Interviewer: The target is an NYN domain-containing protein, possibly just one domain of it.

Target sequence: MSQPDKAKNHGTAPVTGRGRGGGFRLPFFRKRAAVYYDGFNLYHAVDAYKRPYLKWLDLKALAQAISPSDEVVKRVVWCSAFRPQNKSKMKRHEDYMRALQARGVLCRLGHFVSAIDGCNACGHQWHLAIEKQGDVNLALSIASDAEDNLFDVCYLVSADGDHAATARYLKERFPKKELVLVCPPGRYPNKHILRFADRVVEIEREHLEASLLPQMTKYRTRLLGPPSAIERPEAYDPPELREKGHLKVVVNNG

Starting binder: NKQVRVAKHFLEWVRRNLDRQDPQTVRSFRSLVDAAAAGATDPELRAVLRRTQESLDEHERRAAS

Predicted complex (target, then binder):
């Protein structure tokens, strides 16, 4: 029995632009995978490492790293909420969103139009409202894509039990579609979602280290014009760059 | 639009299937429905959300008795 259905030695197409295993298995169609990231849940799991450079994460590369070779990642959706507070955090969030979009990630920001805008109860209450809108966006994205038959396999990246309803709905309404529960790094599978999962995948630190966005992320424009580029924020520089290349003279505030 | 149509399908399914769900799944439905109701602007969607909230209220009331 040969193993020709893929270039199993890493698809014989190294990451340097070679297609993975094309043409080895006819008439076998690769399953279409779609990956849905609970942005807040993943962010907190990554933040727990206390290594800021891990936050400059290529969510498309990560999706490809956690999916098996007999699947093709057709869709990557990042559901996150706008995180206010100060201009530097806002800029980093916007830059990250643009970098993900350049990678083909669909970004769904939670938008909360509160009827209590004048209340100002506290920042905690505001964050909870924003998180819940992200859950709604995630559920709608999965439900809409399932109705459009855009995937055979749904990867739900979250450890938050609030997604149990979404998982249940997917499995009961679309029973032929596979649900994979993806545990963010350092988190355990949530038992309320696990009940509906066909498979479980754990994100490990090694996946994060292998899936970092580069210092410069370039993308094509739709029209003639200079290419756009997104630079990694200095706050997310890897440690070797911060120690060796940035012995900064604080003479002019850099 | 499409998101409104999908949301209505989801909400209809919720209403028809509440009595078959475990308590944690019901809490998850409640959380999604209440969040969607807070953000929805489409009048038809808001009406369906309200009806779904009423169904959840009835379900929770029966479970409490």
């Amino acid at each position: 029995m040969s193993q020709p259905d893929k270039a199993k030695n890493h698809g014989t197409a190294p990451v340097t632009g070679r297609g993975r295993g094309g043409g080895f298995r006819l008439p076998f169609f690769r399953k279409r995978a779609a990956v849905y990231y609970d942005g807040f849940n993943l962010y907190h799991a990554v933040d727990a490492y206390k290594r800021p450079y891990l936050k400059w994460l290529d969510l498309k590369a990560l999706a490809q790293a956690i999916s098996p070779s007999d699947e093709v990642v057709k869709r990557v959706v990042w559901c996150s909420a706008f995180r206010p507070q100060n201009k530097s955090k806002m800029k980093r969030h916007e830059d990250y969103m643009r970098a993900l979009q350049a990678r083909g990630v669909l970004c769904r920001l939670g938008h909360f139009v509160s009827a209590i805008d004048g209340c100002n109860a506290c920042g905690h209450q505001w964050h909870l409202a924003i998180e819940k809108q992200g859950d709604v966006n995630l559920a709608l994205s999965i439900a809409s894509d399932a109705e459009d038959n855009l995937f055979d396999v749904c990867y739900l990246v979250s450890a938050d039990g609030d997604h149990a309803a979404t998982a249940r709905y997917l499995k009961e309404r679309f029973p032929k579609k596979e649900l994979v529960l993806v545990c963010p790094p350092g988190r355990y599978p949530n038992k309320h979602i696990l009940r509906f999962a066909d498979r479980v995948v754990e994100i490990e630190r090694e996946h994060l280290e292998a899936s970092l966005l580069p210092q410069m992320t370039k993308y094509r424009t739709r029209l003639l014009g200079p290419p756009s580029a997104i630079e990694r924020p200095e706050a997310y520089d890897p440690p070797e760059l911060r120690e060796k290349g940035h012995l900064k003279v604080v003479v002019n505030n850099g | 639009n499409k998101q409104v149509r999908v949301a209505k399908h989801f909400l209809e399914w919720v209403r028809r299937n509440l009595d078959r769900q475990d308590p944690q799944t019901v809490r998850s439905f409640r959380s999604l429905v209440d969040a969607a109701a807070a953000g929805a602007t489409d009048p038809e969607l808001r009406a369906v959300l309200r009806r779904t909230q009423e169904s959840l209220d009835e379900h929770e009331r029966r479970a409490a008795s």

Designer: All the structures and binding effects here are computed, not measured, and rest on how a structure prediction model judges the interface.

Interviewer: The first trial puts isoleucine in place of the binder's Val6. True or false: predicted binding stays about the same.

Designer: False; it is predicted to be far worse. Val6, in the first helix, rests against the target's Ala143 and Ser144. With isoleucine, the binder has no reliable placement, suggesting little room for an extra carbon.

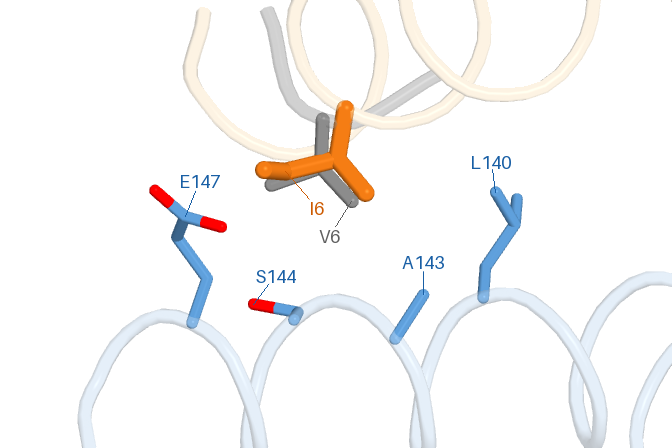
Isoleucine in place of Val6 near target Ala143 and Ser144, with the old side chain gray, the new one orange and target residues blue. The close-ups each come from a single predicted structure, whose polar contacts are dashed; the text goes by what most predictions agree on, which may be fewer bonds.

Interviewer: How does valine in place of the binder's Thr25 change predicted binding?

Designer: It boosts it greatly, so this becomes the best design so far. Threonine, in the second helix, lies against the target's Arg168. Valine keeps that contact and adds target Phe196, while binder Leu45 picks up target Phe112. Trading a hydroxyl for a methyl preserves the shape and probably suits the aromatic neighbor better.

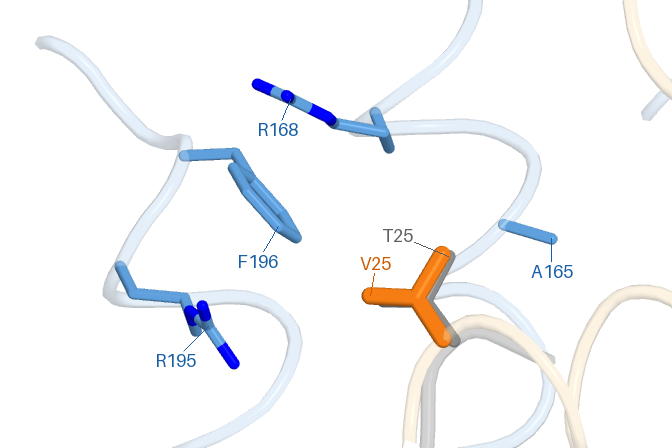
Valine in place of Thr25, with target Arg168 and Phe196.

Interviewer: With Val25 carried forward, my colleague expects glutamine in place of the binder's Asp22 to weaken binding. Do the predictions agree?

Designer: Yes, by a wide margin. This loop aspartate forms a salt bridge with the target's Arg195, which neutral glutamine only grazes. The Leu45 contact goes too. The negative charge appears to matter.

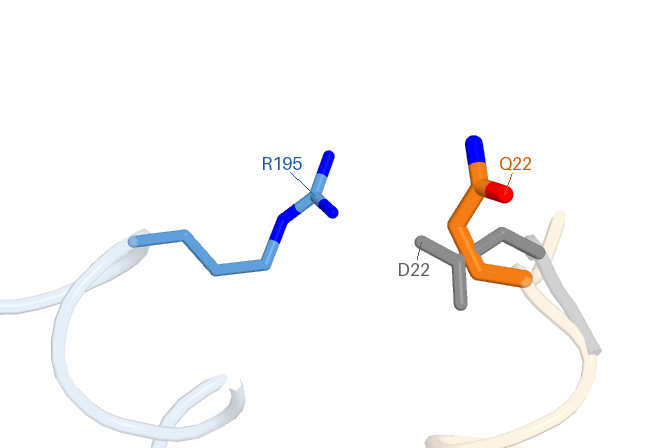
Glutamine in place of Asp22, with target Arg195.

Interviewer: Leucine in place of the binder's Ser28 roughly matches the best design so far. True or false?

Designer: False; predicted binding is much poorer. From the second helix, serine hydrogen-bonds to the target backbone at Asp162 and Ala165 and nestles against Ala164 and Ala165. The leucine variant finds no convincing fit, plausibly because it lacks the hydroxyl and needs more space.

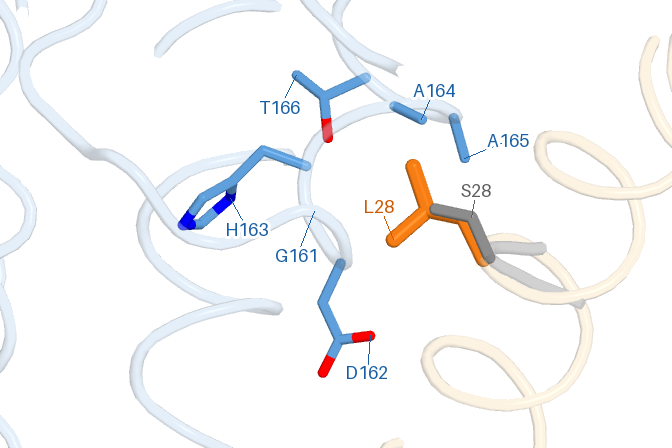
Leucine in place of Ser28, laid onto the earlier design's pose, with target Asp162, Ala164 and Ala165.

Interviewer: And what does proline in place of that same Ser28 do?

Designer: It sharply erodes predicted binding, again leaving the pose uncertain. Proline can distort a helix, but what it shares with leucine is an inability to make serine's side-chain hydrogen bonds, the likely common cause.

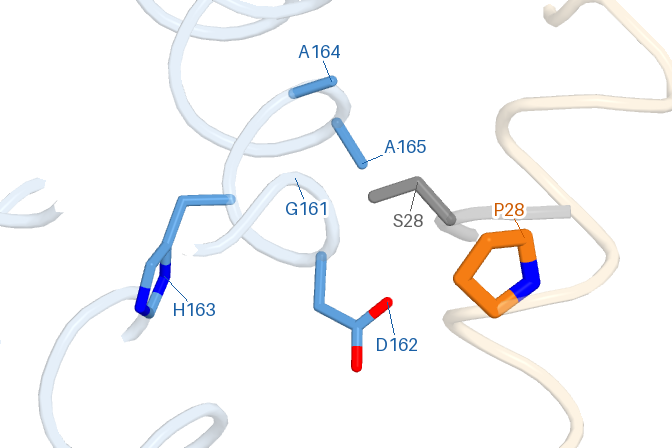
Proline in place of Ser28, with target residues Gly161 through Ala165.

Interviewer: My colleague thinks lysine in place of the binder's Val6 binds more poorly. Is that the prediction?

Designer: Yes, it is worse. Lysine trades the target's Ala143 for Glu147 and Asp148, forming a salt bridge with the latter. Binder Gln3 and Phe10 gain contacts, but binder Lys2 loses its own bridge to Asp148, and Leu45 loses its contact. The new bridge seems merely to replace an existing one, at the cost of valine's compact fit.

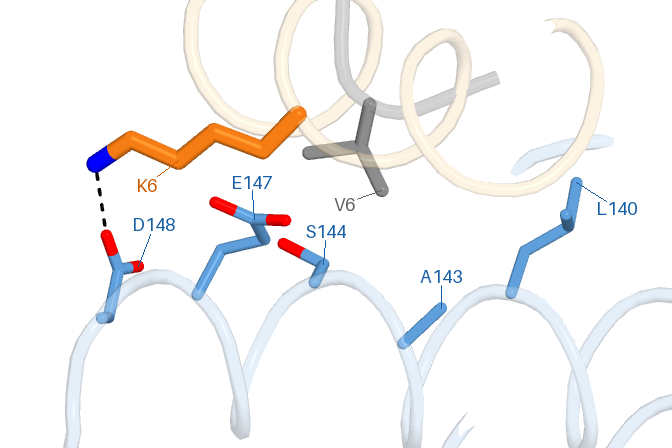
Lysine in place of Val6, with target Ala143, Ser144, Glu147 and Asp148.

Interviewer: True or false: alanine in place of the binder's Gly39 makes little difference.

Designer: False; the modelled binding falls steeply. This second-helix glycine only brushes the target's Phe112 and Gln133. Alanine presses on Gln133 and binder Val25 gains target Ala165, but binder His9 loses its hydrogen bond to target Glu147. Perhaps even a methyl here nudges the binder out of position.

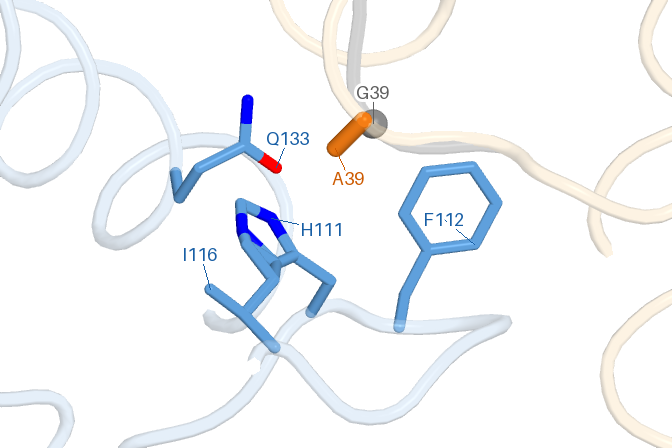
Alanine in place of Gly39, with target Phe112 and Gln133.

Interviewer: Briefly, what is the effect of aspartate in place of the binder's Arg5?

Designer: A large predicted loss. Arginine, on the first helix, makes a salt bridge with the target's Glu147. Aspartate holds no lasting contact, and the binder's His9 hydrogen bond and Leu45 contact disappear. A short acid is presumably a poor partner for this acidic patch.

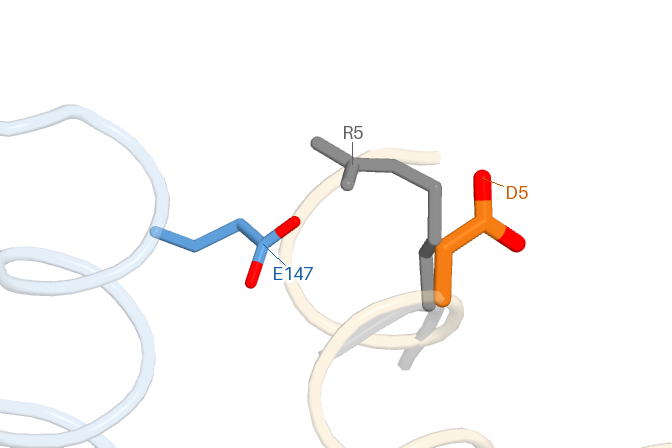
Aspartate in place of Arg5, with target Glu147.

Interviewer: Would my colleague be right to expect weaker binding with arginine in place of the binder's Leu45?

Designer: Yes, far weaker in the prediction. Leucine reaches from the third helix to the target's Phe112, whereas the arginine variant cannot be placed with confidence. A long, charged side chain probably disrupts this hydrophobic contact.

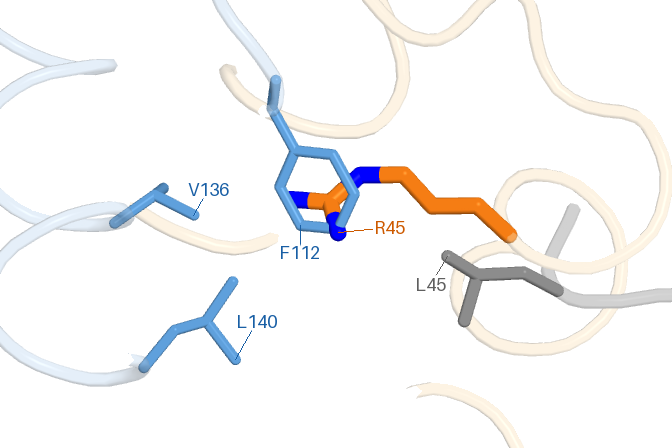
Arginine in place of Leu45, laid onto the earlier design's pose, with target Phe112, Val136 and Leu140.

Interviewer: Methionine in place of the binder's Gln21 binds about as well as the best design so far. True or false?

Designer: False; it is predicted to bind much worse. The loop glutamine lies along the target's Arg168 and hydrogen-bonds to it. Methionine settles on target Ala165 instead. Binder Gln3, Phe10 and Trp13 gain contacts, but Val25 loses target Arg168 and Phe196, and Ser28 its bond to target Asp162. Glutamine's amide may anchor this region.

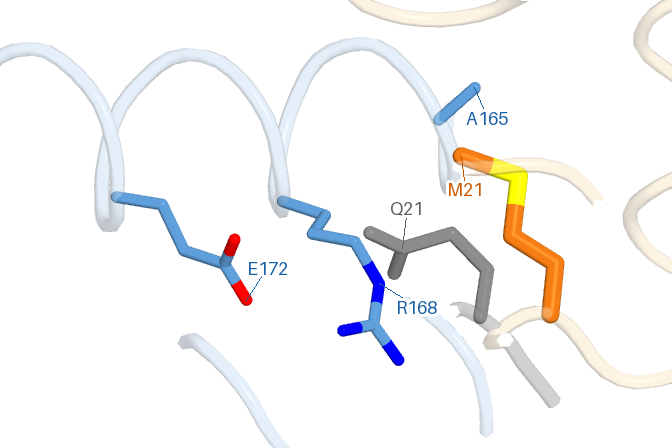
Methionine in place of Gln21, with target Ala165 and Arg168.

Interviewer: How does aspartate in place of the binder's Ser31 affect things?

Designer: It badly erodes predicted binding. Serine, in the second helix, hydrogen-bonds to the target's Lys132. Aspartate might seem a natural partner for lysine, but it ends up near target Asp162, where the like charges probably repel.

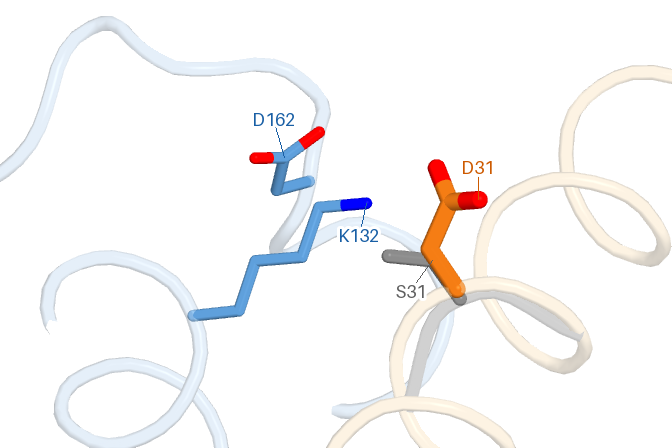
Aspartate in place of Ser31, with target Lys132 and Asp162.

Interviewer: My colleague expects poorer binding from methionine in place of the binder's Val6. Your opinion?

Designer: The prediction agrees. Methionine still touches the target's Ala143 and Ser144, but the binder's His9 hydrogen bond and Leu45 contact are lost. Isoleucine, lysine and methionine are all larger than valine, so size may be the shared problem.

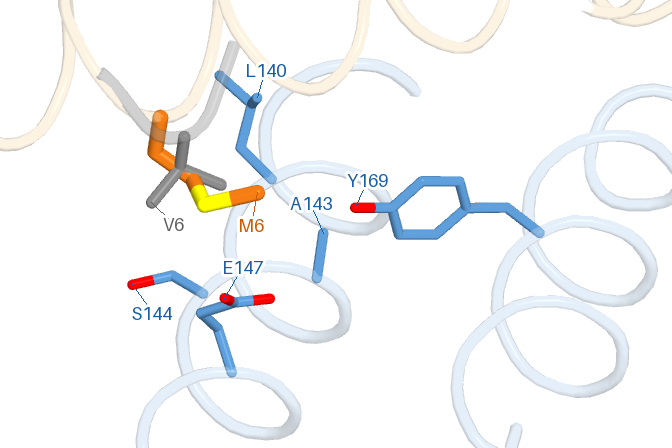
Methionine in place of Val6, with target Ala143, Ser144 and Glu147.

Interviewer: True or false: tyrosine in place of the binder's Phe29 leaves binding about level.

Designer: False; the computed drop is large. Both rings sit against the target's Ala165 from the second helix, so the contacts don't explain it. The added hydroxyl may be hard to accommodate.

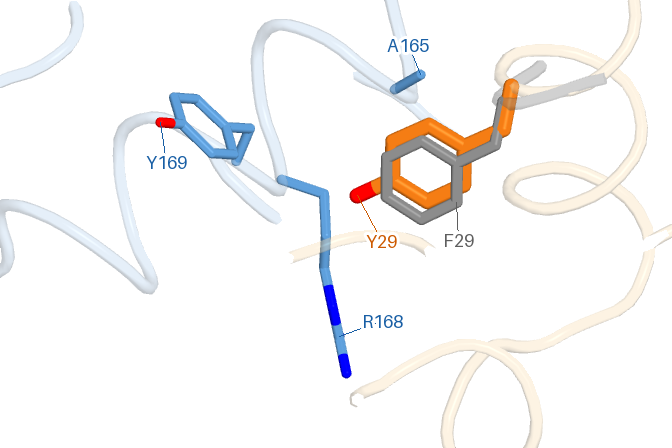
Tyrosine in place of Phe29, with target Ala165, Arg168 and Tyr169.

Interviewer: What happens with valine in place of the binder's Gln21?

Designer: Predicted binding suffers heavily, and no dependable pose emerges. Like methionine, valine cannot reproduce glutamine's hydrogen bond to the target's Arg168, which supports the idea that this position needs its polar group.

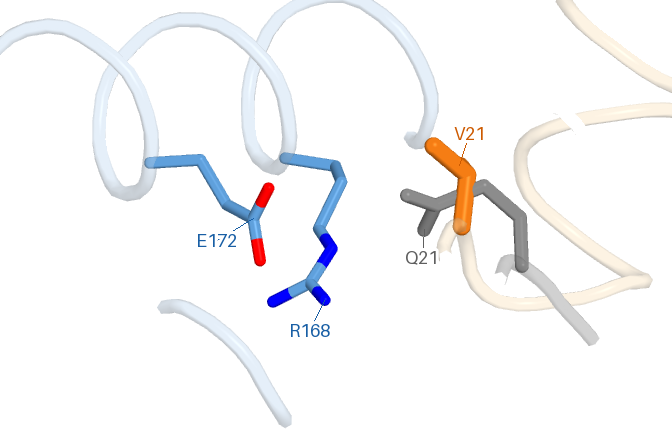
Valine in place of Gln21, laid onto the earlier design's pose, with target Arg168 and Glu172.

Interviewer: My colleague thinks methionine in place of the binder's Gln3 binds more poorly. Is that so?

Designer: No, it is predicted to bind more strongly, making it the best design so far. Glutamine, in the first helix, hydrogen-bonds to the target's His111; methionine instead lies against target Leu140 and Ser144. Binder Gln21 stops packing against target Arg168 but keeps its hydrogen bond. The nonpolar contact with Leu140 apparently outweighs these losses.

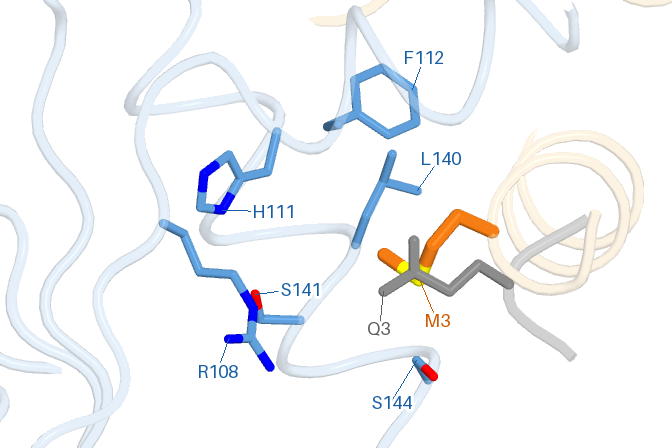
Methionine in place of Gln3, with target His111, Leu140 and Ser144.

Interviewer: With Met3 and Val25 both kept, asparagine in place of the binder's Lys2 binds about equally. True or false?

Designer: False; predicted binding is worse. Lysine, at the start of the first helix, pairs with the target's Asp148, while shorter, neutral asparagine finds no steady partner. Binder Ser31 gains a hydrogen bond to target Lys132, but binder Ala7 loses target Leu140. The missing salt bridge is the likely cost.

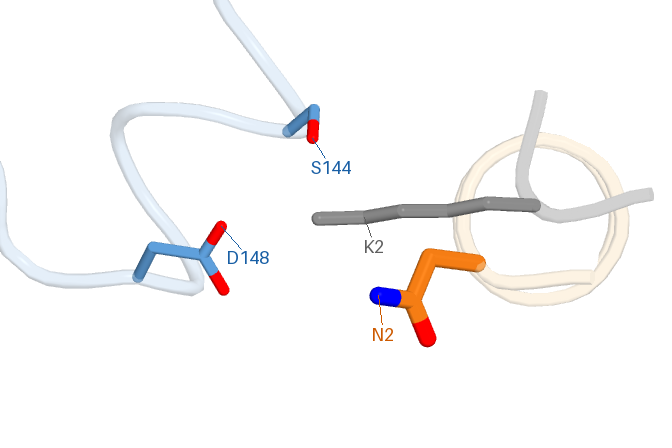
Asparagine in place of Lys2, with target Ser144 and Asp148.

Interviewer: How does valine in place of the binder's Ala36 change binding?

Designer: It weakens it in the prediction. Either residue meets the target's Val136 from the second helix, and binder Gln21 even regains its packing on target Arg168, so the contacts offer no explanation. Valine's branching is generally less comfortable in a helix, which could contribute.

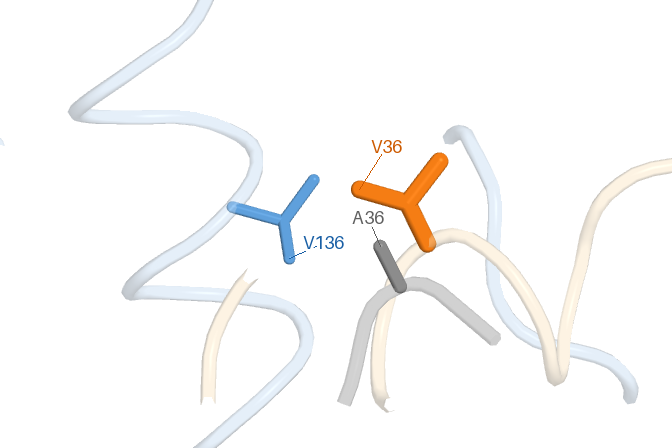
Valine in place of Ala36, with target Val136.

Interviewer: Is my colleague right to expect poorer binding with valine in place of the binder's Ala7?

Designer: Yes, the predicted loss is large. This first-helix position still touches the target's Leu140, but other contacts shift. Binder Gln21 and Val25 gain some, while His9 loses its bond to target Glu147 and Phe29 leaves target Ala165. The extra bulk may change how the helices sit.

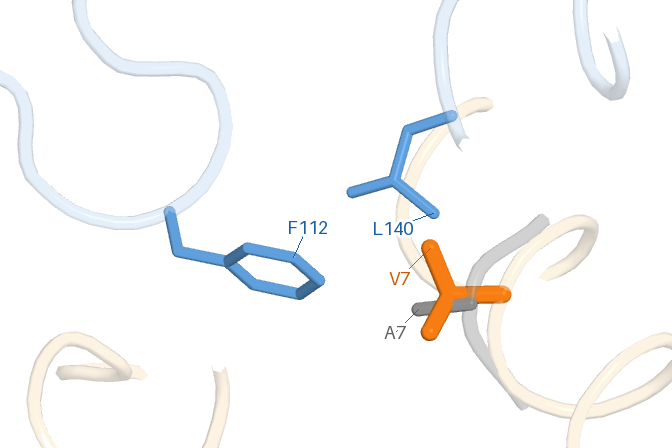
Valine in place of Ala7, with target Phe112 and Leu140.

Interviewer: Which design is best overall?

Designer: The one with two mutations, valine in place of Thr25 and methionine in place of Gln3. It is predicted to bind far better than the starting design, with a confidently modelled interface.

Final sequence: NKMVRVAKHFLEWVRRNLDRQDPQVVRSFRSLVDAAAAGATDPELRAVLRRTQESLDEHERRAAS

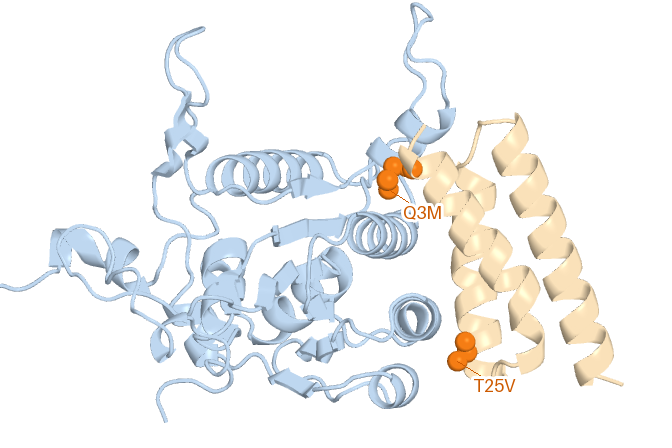
The whole final complex, with the target pale blue, the binder pale orange and the changed side chains, Met3 and Val25, as orange spheres.

Interviewer: So what does this target want from a binder?

Designer: The predictions favor nonpolar side chains that fit closely: binder Met3 against target Leu140, Val25 against target Arg168 and Phe196, and Phe29 against target Ala165. Binder Phe10 and Trp13 cover target Tyr169, and Leu32 meets target Asp135 and Ala139, though these three go untested.

They also favor matched charges, with positive binder residues at 2 and 5 for the target's acidic Asp148 and Glu147 patch, and Asp22 for target Arg195. Binder Gln21 supplies a hydrogen bond to target Arg168, Ser28 bonds to the target backbone, and His9's bond to target Glu147 disappears in several weaker variants.

On the binder, they argue against added bulk at Val6, Ala7, Ala36 and Gly39, nonpolar replacements for Gln21 or Ser28, a hydroxyl on Phe29, arginine at Leu45, and a negative charge at 5 or 31.